# Mutating a minibinder against an OST-HTH/LOTUS domain-containing protein

Our target, an OST-HTH/LOTUS domain-containing protein from Pseudomonadota, has this sequence: MISFRCQMELPEGHYAETKAALKELVDLRNELVHHFLQRFDLWSVDGCIAAESYLDESYETIDGHYLTLRDWAKSMDEARQLMVSFMQTPEYRDFVINGIGPDGTVHWASSGITNCLREAETKLAQEGWTPLFEAIHWIAKTYPEQTPKRYGCGSWRHVIHASQQFEIRKQSQADTGATVVWYRSRPRETSKEQE

And here is the 92-residue minibinder we start from: MKKSYRERLLDEINKKLLEMLSEFSLGSFLDSLLKGDKNKIIFEFEFPKEFAVFIFEFIELAKLIIKAIKKNNPDVKVSFEIEFDGNKIIVS

Backbone model:
């Protein structure tokens, strides 16, 4: 289980004012609902004038507290709308799917491109080592959107080094002198946890 | 094209996030203030352990939520505590 706990703390004076305002609204509602008609002599002009004054004052009290509650509701709705709007952007998809933060920071251990390299290992490893060129080709065919450029890297070797999740080995071919690059997952807890 | 592990969880994480966002209501806020007899309001959410792959994203989302709340309420102290496997991460 992952526990996610949000705590908000009001300044002590703000809390006391808020609680007093809510209590005043409740008391006023109870007074208006239960006692208004008993309080005023509505068969006289003076009684109607007093009732009108009381209702005008009650309206001002209610309106003042309404504006405070409205501002709180707007604040909560704005936070909700910000998140809903973000969830509809390509940046959110990169954030959730690829591990690319809104500021461009990459969470390499679980990034989409790191996982592509791990999946290529399961398909192409030879005696525990994977030929990088074949892995790149397989990834380009299977996940064409997963490119070094998307992660701010100039090459696949840059990706591998930046991720810190793989070992690289270079091997020269005897007949051509060409360098063949191999990689494998490091024996770390992240690699072991994917079994 | 093939879906990654994170893509396969996308609909489920979105559903859970929308459930979390539903706790940001005026009614829930007022209830917490009146019932708690405290100057603190606490919202708690639980996610299945398979969502641990999103821990970095949860931290960044917490930062966005804190920023949104403080926009109109700069004097309110807001923090998130994320607990996984006995480890705690505090975002403020």
């Amino acid at each position: 289980m992952i526990s996610f706990r949000c705590q908000m703390e009001l300044p002590e004076g703000h809390y006391a004012e808020t609680k007093a305002a809510l209590k005043e609204l409740v008391d006023l509602r109870n007074e208006l609902v239960h006692h208004f008609l008993q309080r005023f002599d509505l068969w006289s002009v003076d009684g109607c004038i007093a009732a009108e004054s009381y209702l005008d004052e009650s309206y001002e009290t209610i309106d003042g507290h309404y504006l405070t509650l409205r501002d709180w509701a707007k604040s909560m709705d704005e936070a909700r709308q910000l998140m809903v709007s973000f969830m509809q952007t390509p940046e959110y998809r990169d954030f959730v799917i690829n591990g690319i933060g809104p500021d461009g920071t990459v969470h390499w251990a679980s990034s989409g491109i790191t996982n592509c390299l791990r999946e290529a290992e399961t398909k192409l490893a030879q005696e525990g080592w994977t030929p990088l060129f074949e892995a790149i080709h397989w990834i380009a065919k299977t996940y064409p959107e997963q490119t070094p450029k998307r992660y701010g890297c100039g090459s696949w070797r840059h990706v591998i080094h930046a991720s810190q999740q793989f070992e690289i080995r270079k091997q020269s071919q005897a007949d051509t002198g060409a360098t063949v690059v191999w990689y494998r997952s490091r024996p770390r807890e992240t690699s072991k946890e994917q079994e | 094209m093939k879906k990654s592990y994170r893509e396969r969880l996308l609909d489920e994480i979105n559903k859970k996030l929308l459930e979390m966002l539903s706790e940001f209501s005026l009614g829930s806020f007022l209830d917490s203030l009146l019932k708690g007899d405290k100057n603190k309001i606490i919202f708690e959410f639980e996610f299945p352990k398979e969502f641990a792959v999103f821990i970095f994203e949860f931290i960044e989302l917490a930062k966005l939520i804190i920023k949104a709340i403080k926009k109109n309420n700069p004097d309110v102290k807001v923090s998130f505590e994320i607990e996984f496997d006995g480890n705690k991460i505090i975002v403020s």

Let's look at the site. The target's N-terminal strand, I2 to E9, lies between strands 1 and 2 of the binder, pairing with both through backbone hydrogen bonds. Around it, the binder's three helices meet a largely hydrophobic surface that includes target W72, M76, M83, F86 and V96.

Every structure and binding outcome here is a computer prediction, not a measurement. Mutations are always in the binder, and we compare each variant with the current lead, initially the starting design.

## E to D at position 46, F to M at position 54

We begin with E to D at position 46 and F to M at position 54, and predicted binding is essentially unchanged. In strand 1, E46 only grazes target M1 and I2, whereas the shorter D46 rests against M1 and hydrogen-bonds to target S3. In helix 3, M54 takes over the phenylalanine's contact with target V96, as another sizeable hydrophobe might. We keep the starting design.

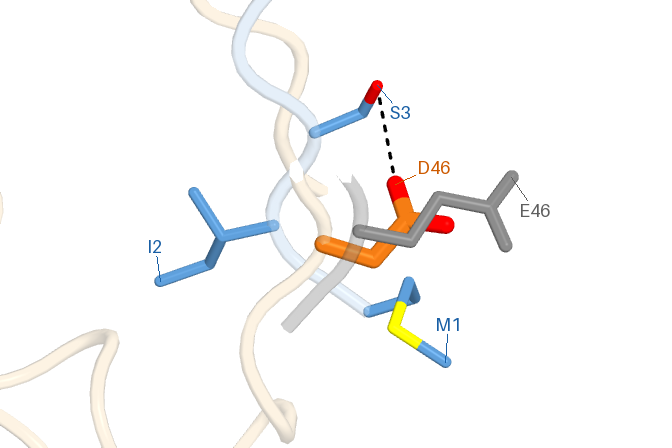
E to D at position 46 beside target M1, I2 and S3, with the old side chain gray, the new one orange and target residues blue. Dashes in these pictures mark polar contacts in a single prediction; the text goes by what most predictions agree on, which may be fewer bonds.

## S to T at position 4

With S to T at position 4, predicted affinity rises. In the N-terminal loop, serine hardly reaches target I97, while threonine settles against target Y143, plausibly helped by its extra methyl group. Binder K2, R6 and V53 also gain hydrogen bonds, the first to target T142 and the others to target S110. This variant becomes the current lead.

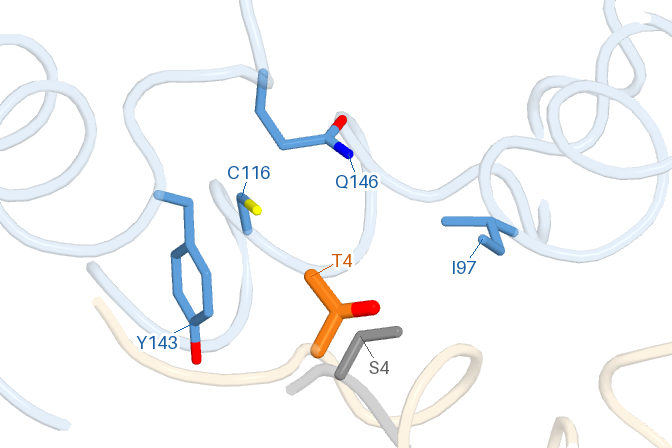
S to T at position 4, with target I97, C116, Y143 and Q146.

## F to S at position 54

Now take F to S at position 54. It scores far below the current lead, and no reliable complex is predicted. Phenylalanine covers target V96, as methionine did earlier, so the likely problem is that a small polar serine leaves this hydrophobic spot unfilled. F54 stays.

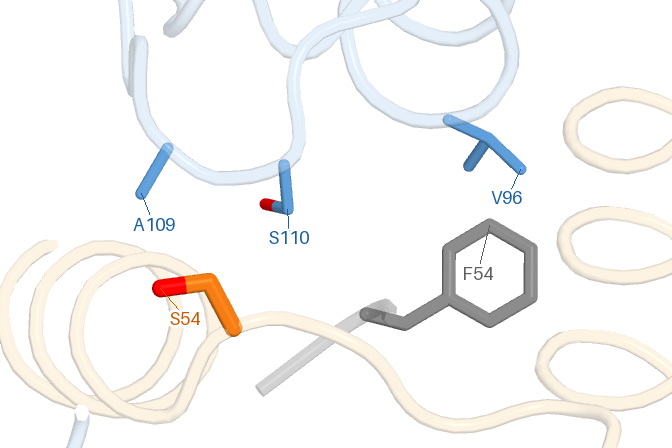
F to S at position 54, overlaid on the earlier pose, with target V96, A109 and S110.

## F to W at position 56, E to T at position 83

Together, F to W at position 56 and E to T at position 83 are predicted to be neutral. Either aromatic ring in helix 3 lies against target H107. In strand 2, position 83 pairs with target S3 through its backbone, which threonine does as well as glutamate. We take neither mutation forward.

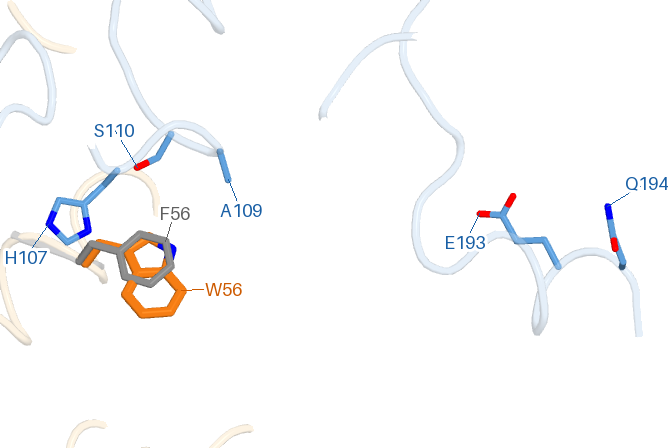
F to W at position 56, near target H107, A109 and S110.

## L to F at position 17

L to F at position 17 scores about level with the current lead. Leucine in helix 1 touches target M87, and the larger ring reaches target Y92 as well. There seems to be room for it, but the added contact brings no clear predicted benefit, so leucine remains.

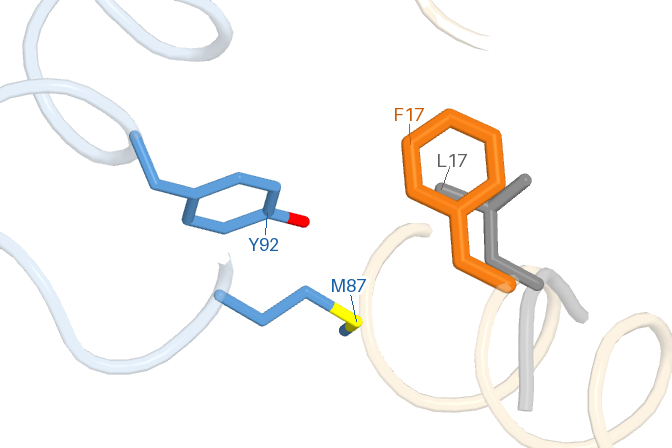
L to F at position 17, with target M87 and Y92.

## N to H at position 39

For N to H at position 39, the modelled interaction holds steady. This loop residue keeps its contacts with target E9 and Y15 and its backbone pairing with target L10. Asparagine's additional hydrogen bond to the L10 backbone disappears, apparently at little cost. The current lead stands.

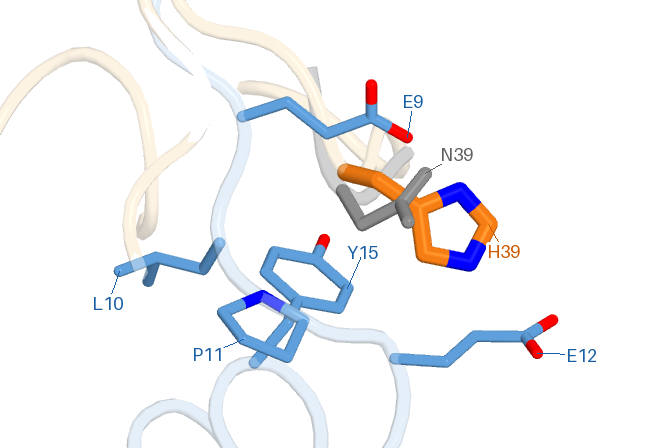
N to H at position 39, among target E9, L10 and Y15.

## F to H at position 58

F to H at position 58 is predicted to be severely deleterious, leaving no trustworthy binding pose. F58 extends from helix 3 to meet target F4. Histidine is aromatic too, but smaller and much more polar, which suggests that this spot needs a hydrophobic surface and not merely a ring. We keep F58.

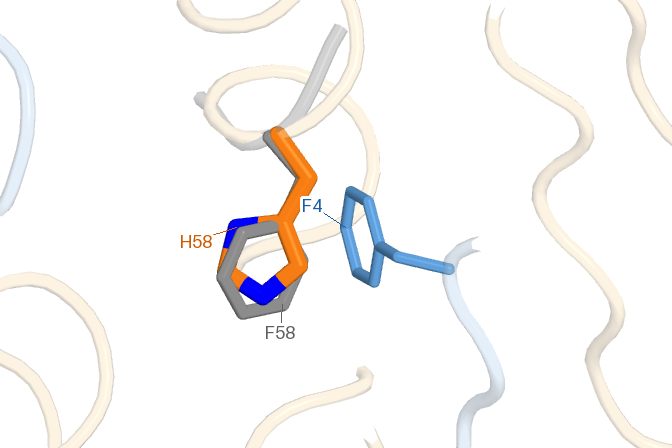
F to H at position 58, beside target F4.

## R to Q at position 6, L to M at position 17

When we combine R to Q at position 6 with L to M at position 17, predicted affinity falls. Arginine in helix 1 hydrogen-bonds to target V96 and S110 and lies along target I97 and N98. Glutamine keeps I97 and a bond to the S110 backbone and adds one to target N115, but loses V96 and N98. M17 still touches target M87. That makes the arginine's loss the likelier cause, though this variant cannot separate the two mutations. Both are dropped.

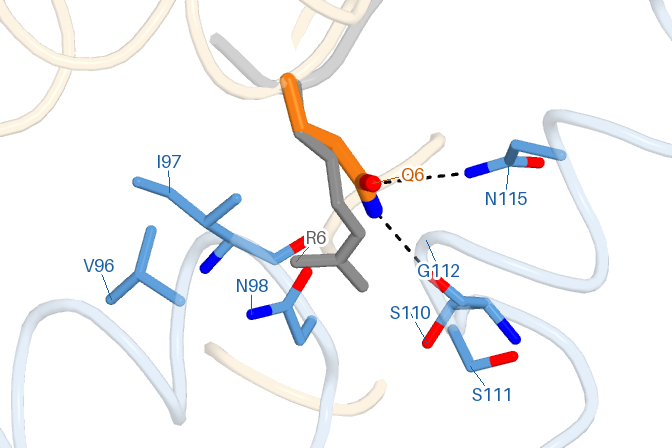
R to Q at position 6, with target V96, I97, N98, S110 and N115.

## K to L at position 38

After K to L at position 38, predicted binding is sharply reduced, and the complex can no longer be modelled with confidence. This loop lysine hydrogen-bonds to target Y15 through its backbone, which leucine could also do, so the contacts don't explain the result. Perhaps the loop's shape suits a polar residue. Lysine is retained.

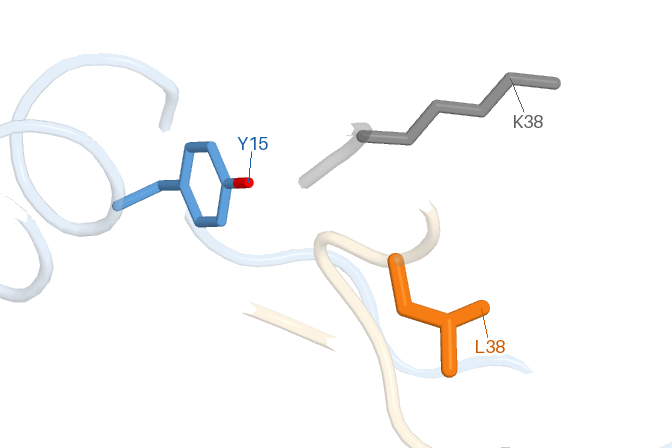
K to L at position 38, placed on the earlier pose beside target Y15.

## E to Y at position 57, S to Y at position 79

Next come E to Y at position 57 and S to Y at position 79, and the modelled interaction gets weaker. In helix 3, Y57 adds target F86 and Y92 to the existing contact with target F95. In strand 2, Y79 keeps its backbone pairing with target Q7 and also engages Q7 with its side chain.

Elsewhere, binder K71 gains a salt bridge to target E78, but binder E44 loses one to target R5, and binder K2 loses its bond to target T142. The bulky rings may shift the fit, although we can't blame either individually. We discard the pair.

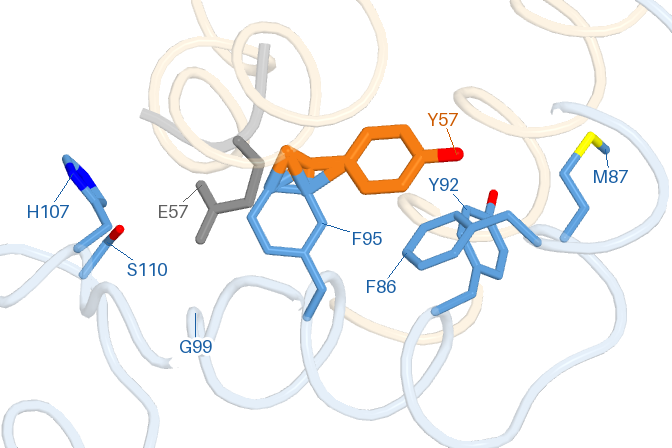
E to Y at position 57, near target F86, Y92 and F95.

## F to V at position 45, F to E at position 51

The variant with F to V at position 45 and F to E at position 51 scores far below the current lead, with no dependable pose. F45 in strand 1 meets target F4 with both backbone and ring, while F51 in helix 3 just brushes target I2. Valine may leave a cavity, or glutamate's charge may disturb the binder's own packing. We can't tell which, and both phenylalanines stay.

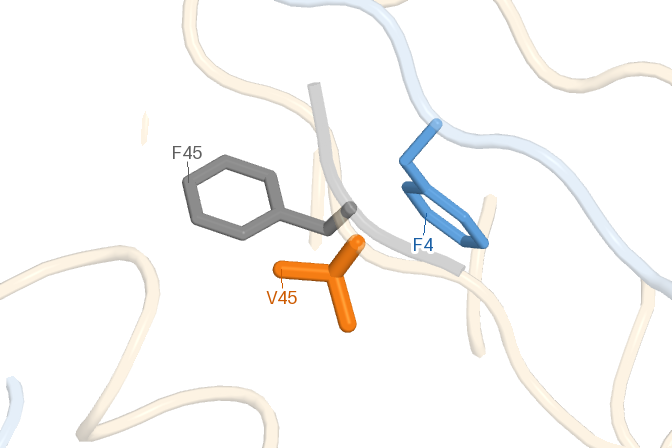
F to V at position 45, superimposed on the earlier pose next to target F4.

## L to N at position 64

L to N at position 64 is predicted to be deleterious. From helix 3, leucine lies against target M83 and F86, whereas asparagine scarcely reaches M83. A polar amide is probably a poor partner for these greasy side chains, and we leave it behind.

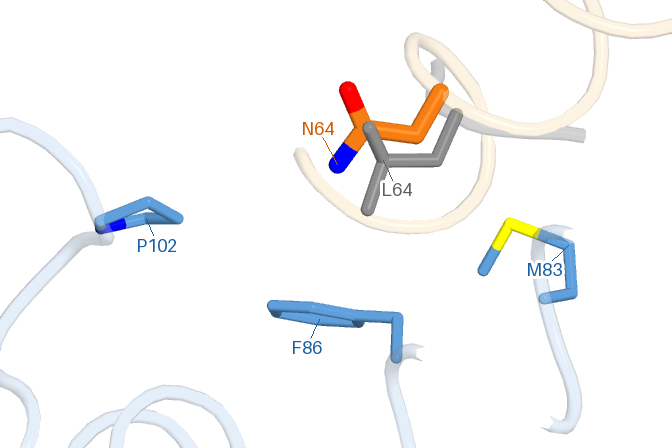
L to N at position 64, with target M83 and F86.

## I to G at position 41

With I to G at position 41, the modelled interaction gets stronger. This strand 1 residue pairs with target M8 through its backbone both before and after, and binder L26 gains a contact with target M76. Glycine usually destabilizes strands, and the contacts offer no clear explanation, though removing the side chain might let neighbors settle closer. This is now the current lead, carrying T4 and G41.

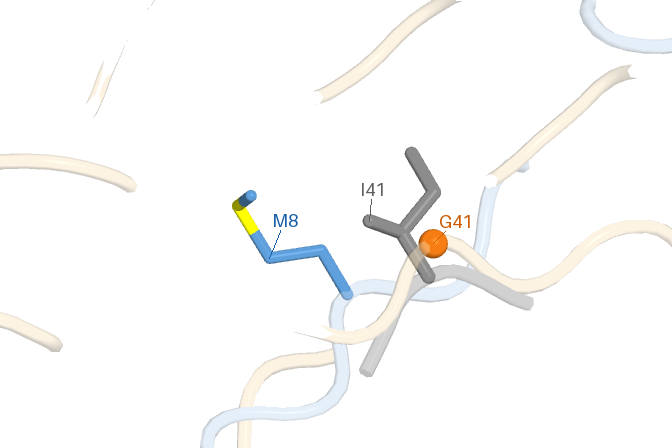
I to G at position 41, beside target M8.

## F to A at position 29

For F to A at position 29, predicted affinity falls steeply. The ring in helix 2 spans target M8, L10, W72 and M76, and alanine keeps only W72 and M76. Binder L26 also loses its contact with M76. Phenylalanine appears to fill the space between the target's strand and helix, so we keep it.

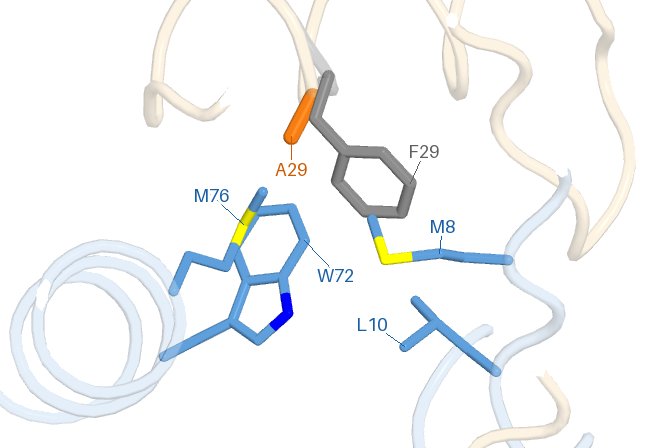
F to A at position 29, among target M8, L10, W72 and M76.

## L to M at position 64, N to M at position 73

Pair L to M at position 64 with N to M at position 73, and predicted binding is greatly improved. In the current lead's model, L64 now only skims target M83 and F86, and N73, in the loop after helix 3, only skims target W72 and S75. Each methionine makes firm contact with those same partners.

Long, flexible, nonpolar side chains plausibly close both gaps, which also fits asparagine's poorer showing at position 64. Binder D37 and E57 gain hydrogen bonds to target Y15 and H107, respectively. We can't divide the credit between the mutations, and both enter the current lead.

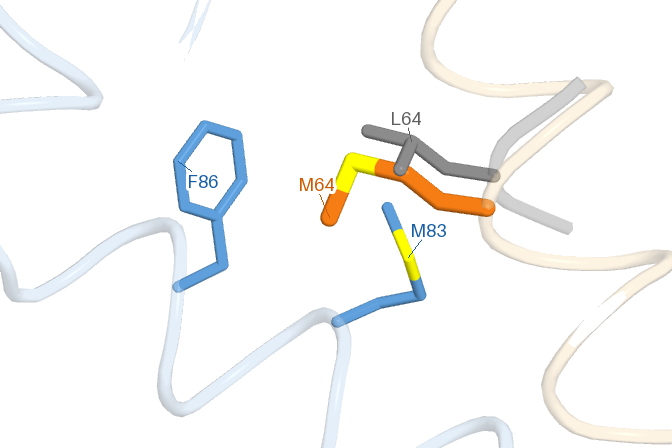
L to M at position 64, next to target M83 and F86.

## S to T at position 79

S to T at position 79 leaves predicted binding about the same. Both residues pair with target Q7 through the backbone of strand 2. Elsewhere, binder E44 regains its salt bridge to target R5, while binder N39 and K77 lose contacts with target E9. We stay with serine.

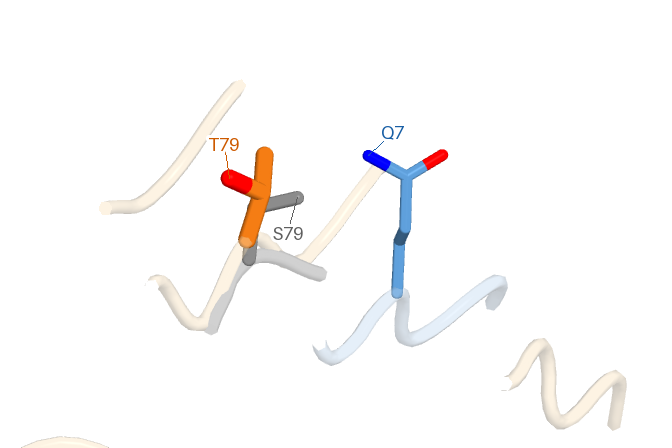
S to T at position 79, beside target Q7.

## What the predictions favor

The best design carries T4, G41, M64 and M73, and its predicted binding is far above that of the starting design.

Its sequence is: MKKTYRERLLDEINKKLLEMLSEFSLGSFLDSLLKGDKNKGIFEFEFPKEFAVFIFEFIELAKMIIKAIKKNMPDVKVSFEIEFDGNKIIVS

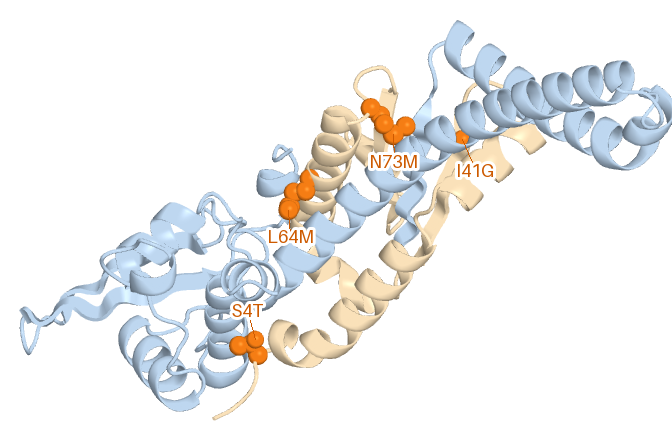
The final complex, with the target pale blue, the binder pale orange and side chains that differ from the start as orange spheres.

So what does this target want? The models favor a binder that pairs with both edges of its N-terminal strand and surrounds it with hydrophobic side chains. The clearest anchors are binder F29 against target M8 and L10, binder F58 against target F4, and a large hydrophobe at position 54 against target V96.

The predictions also favor methionines at positions 64 and 73, tested together, along with threonine at 4 and, for unclear reasons, glycine at 41. They support keeping K38 and, on evidence from paired mutations, R6, F45 and F51. Positions 17, 39, 46, 56, 79 and 83 appear to tolerate modest changes.

Above all, the predictions argue against small or polar residues at the hydrophobic anchors, and against adding bulk just to make more contacts, as with the tyrosine pair at 57 and 79.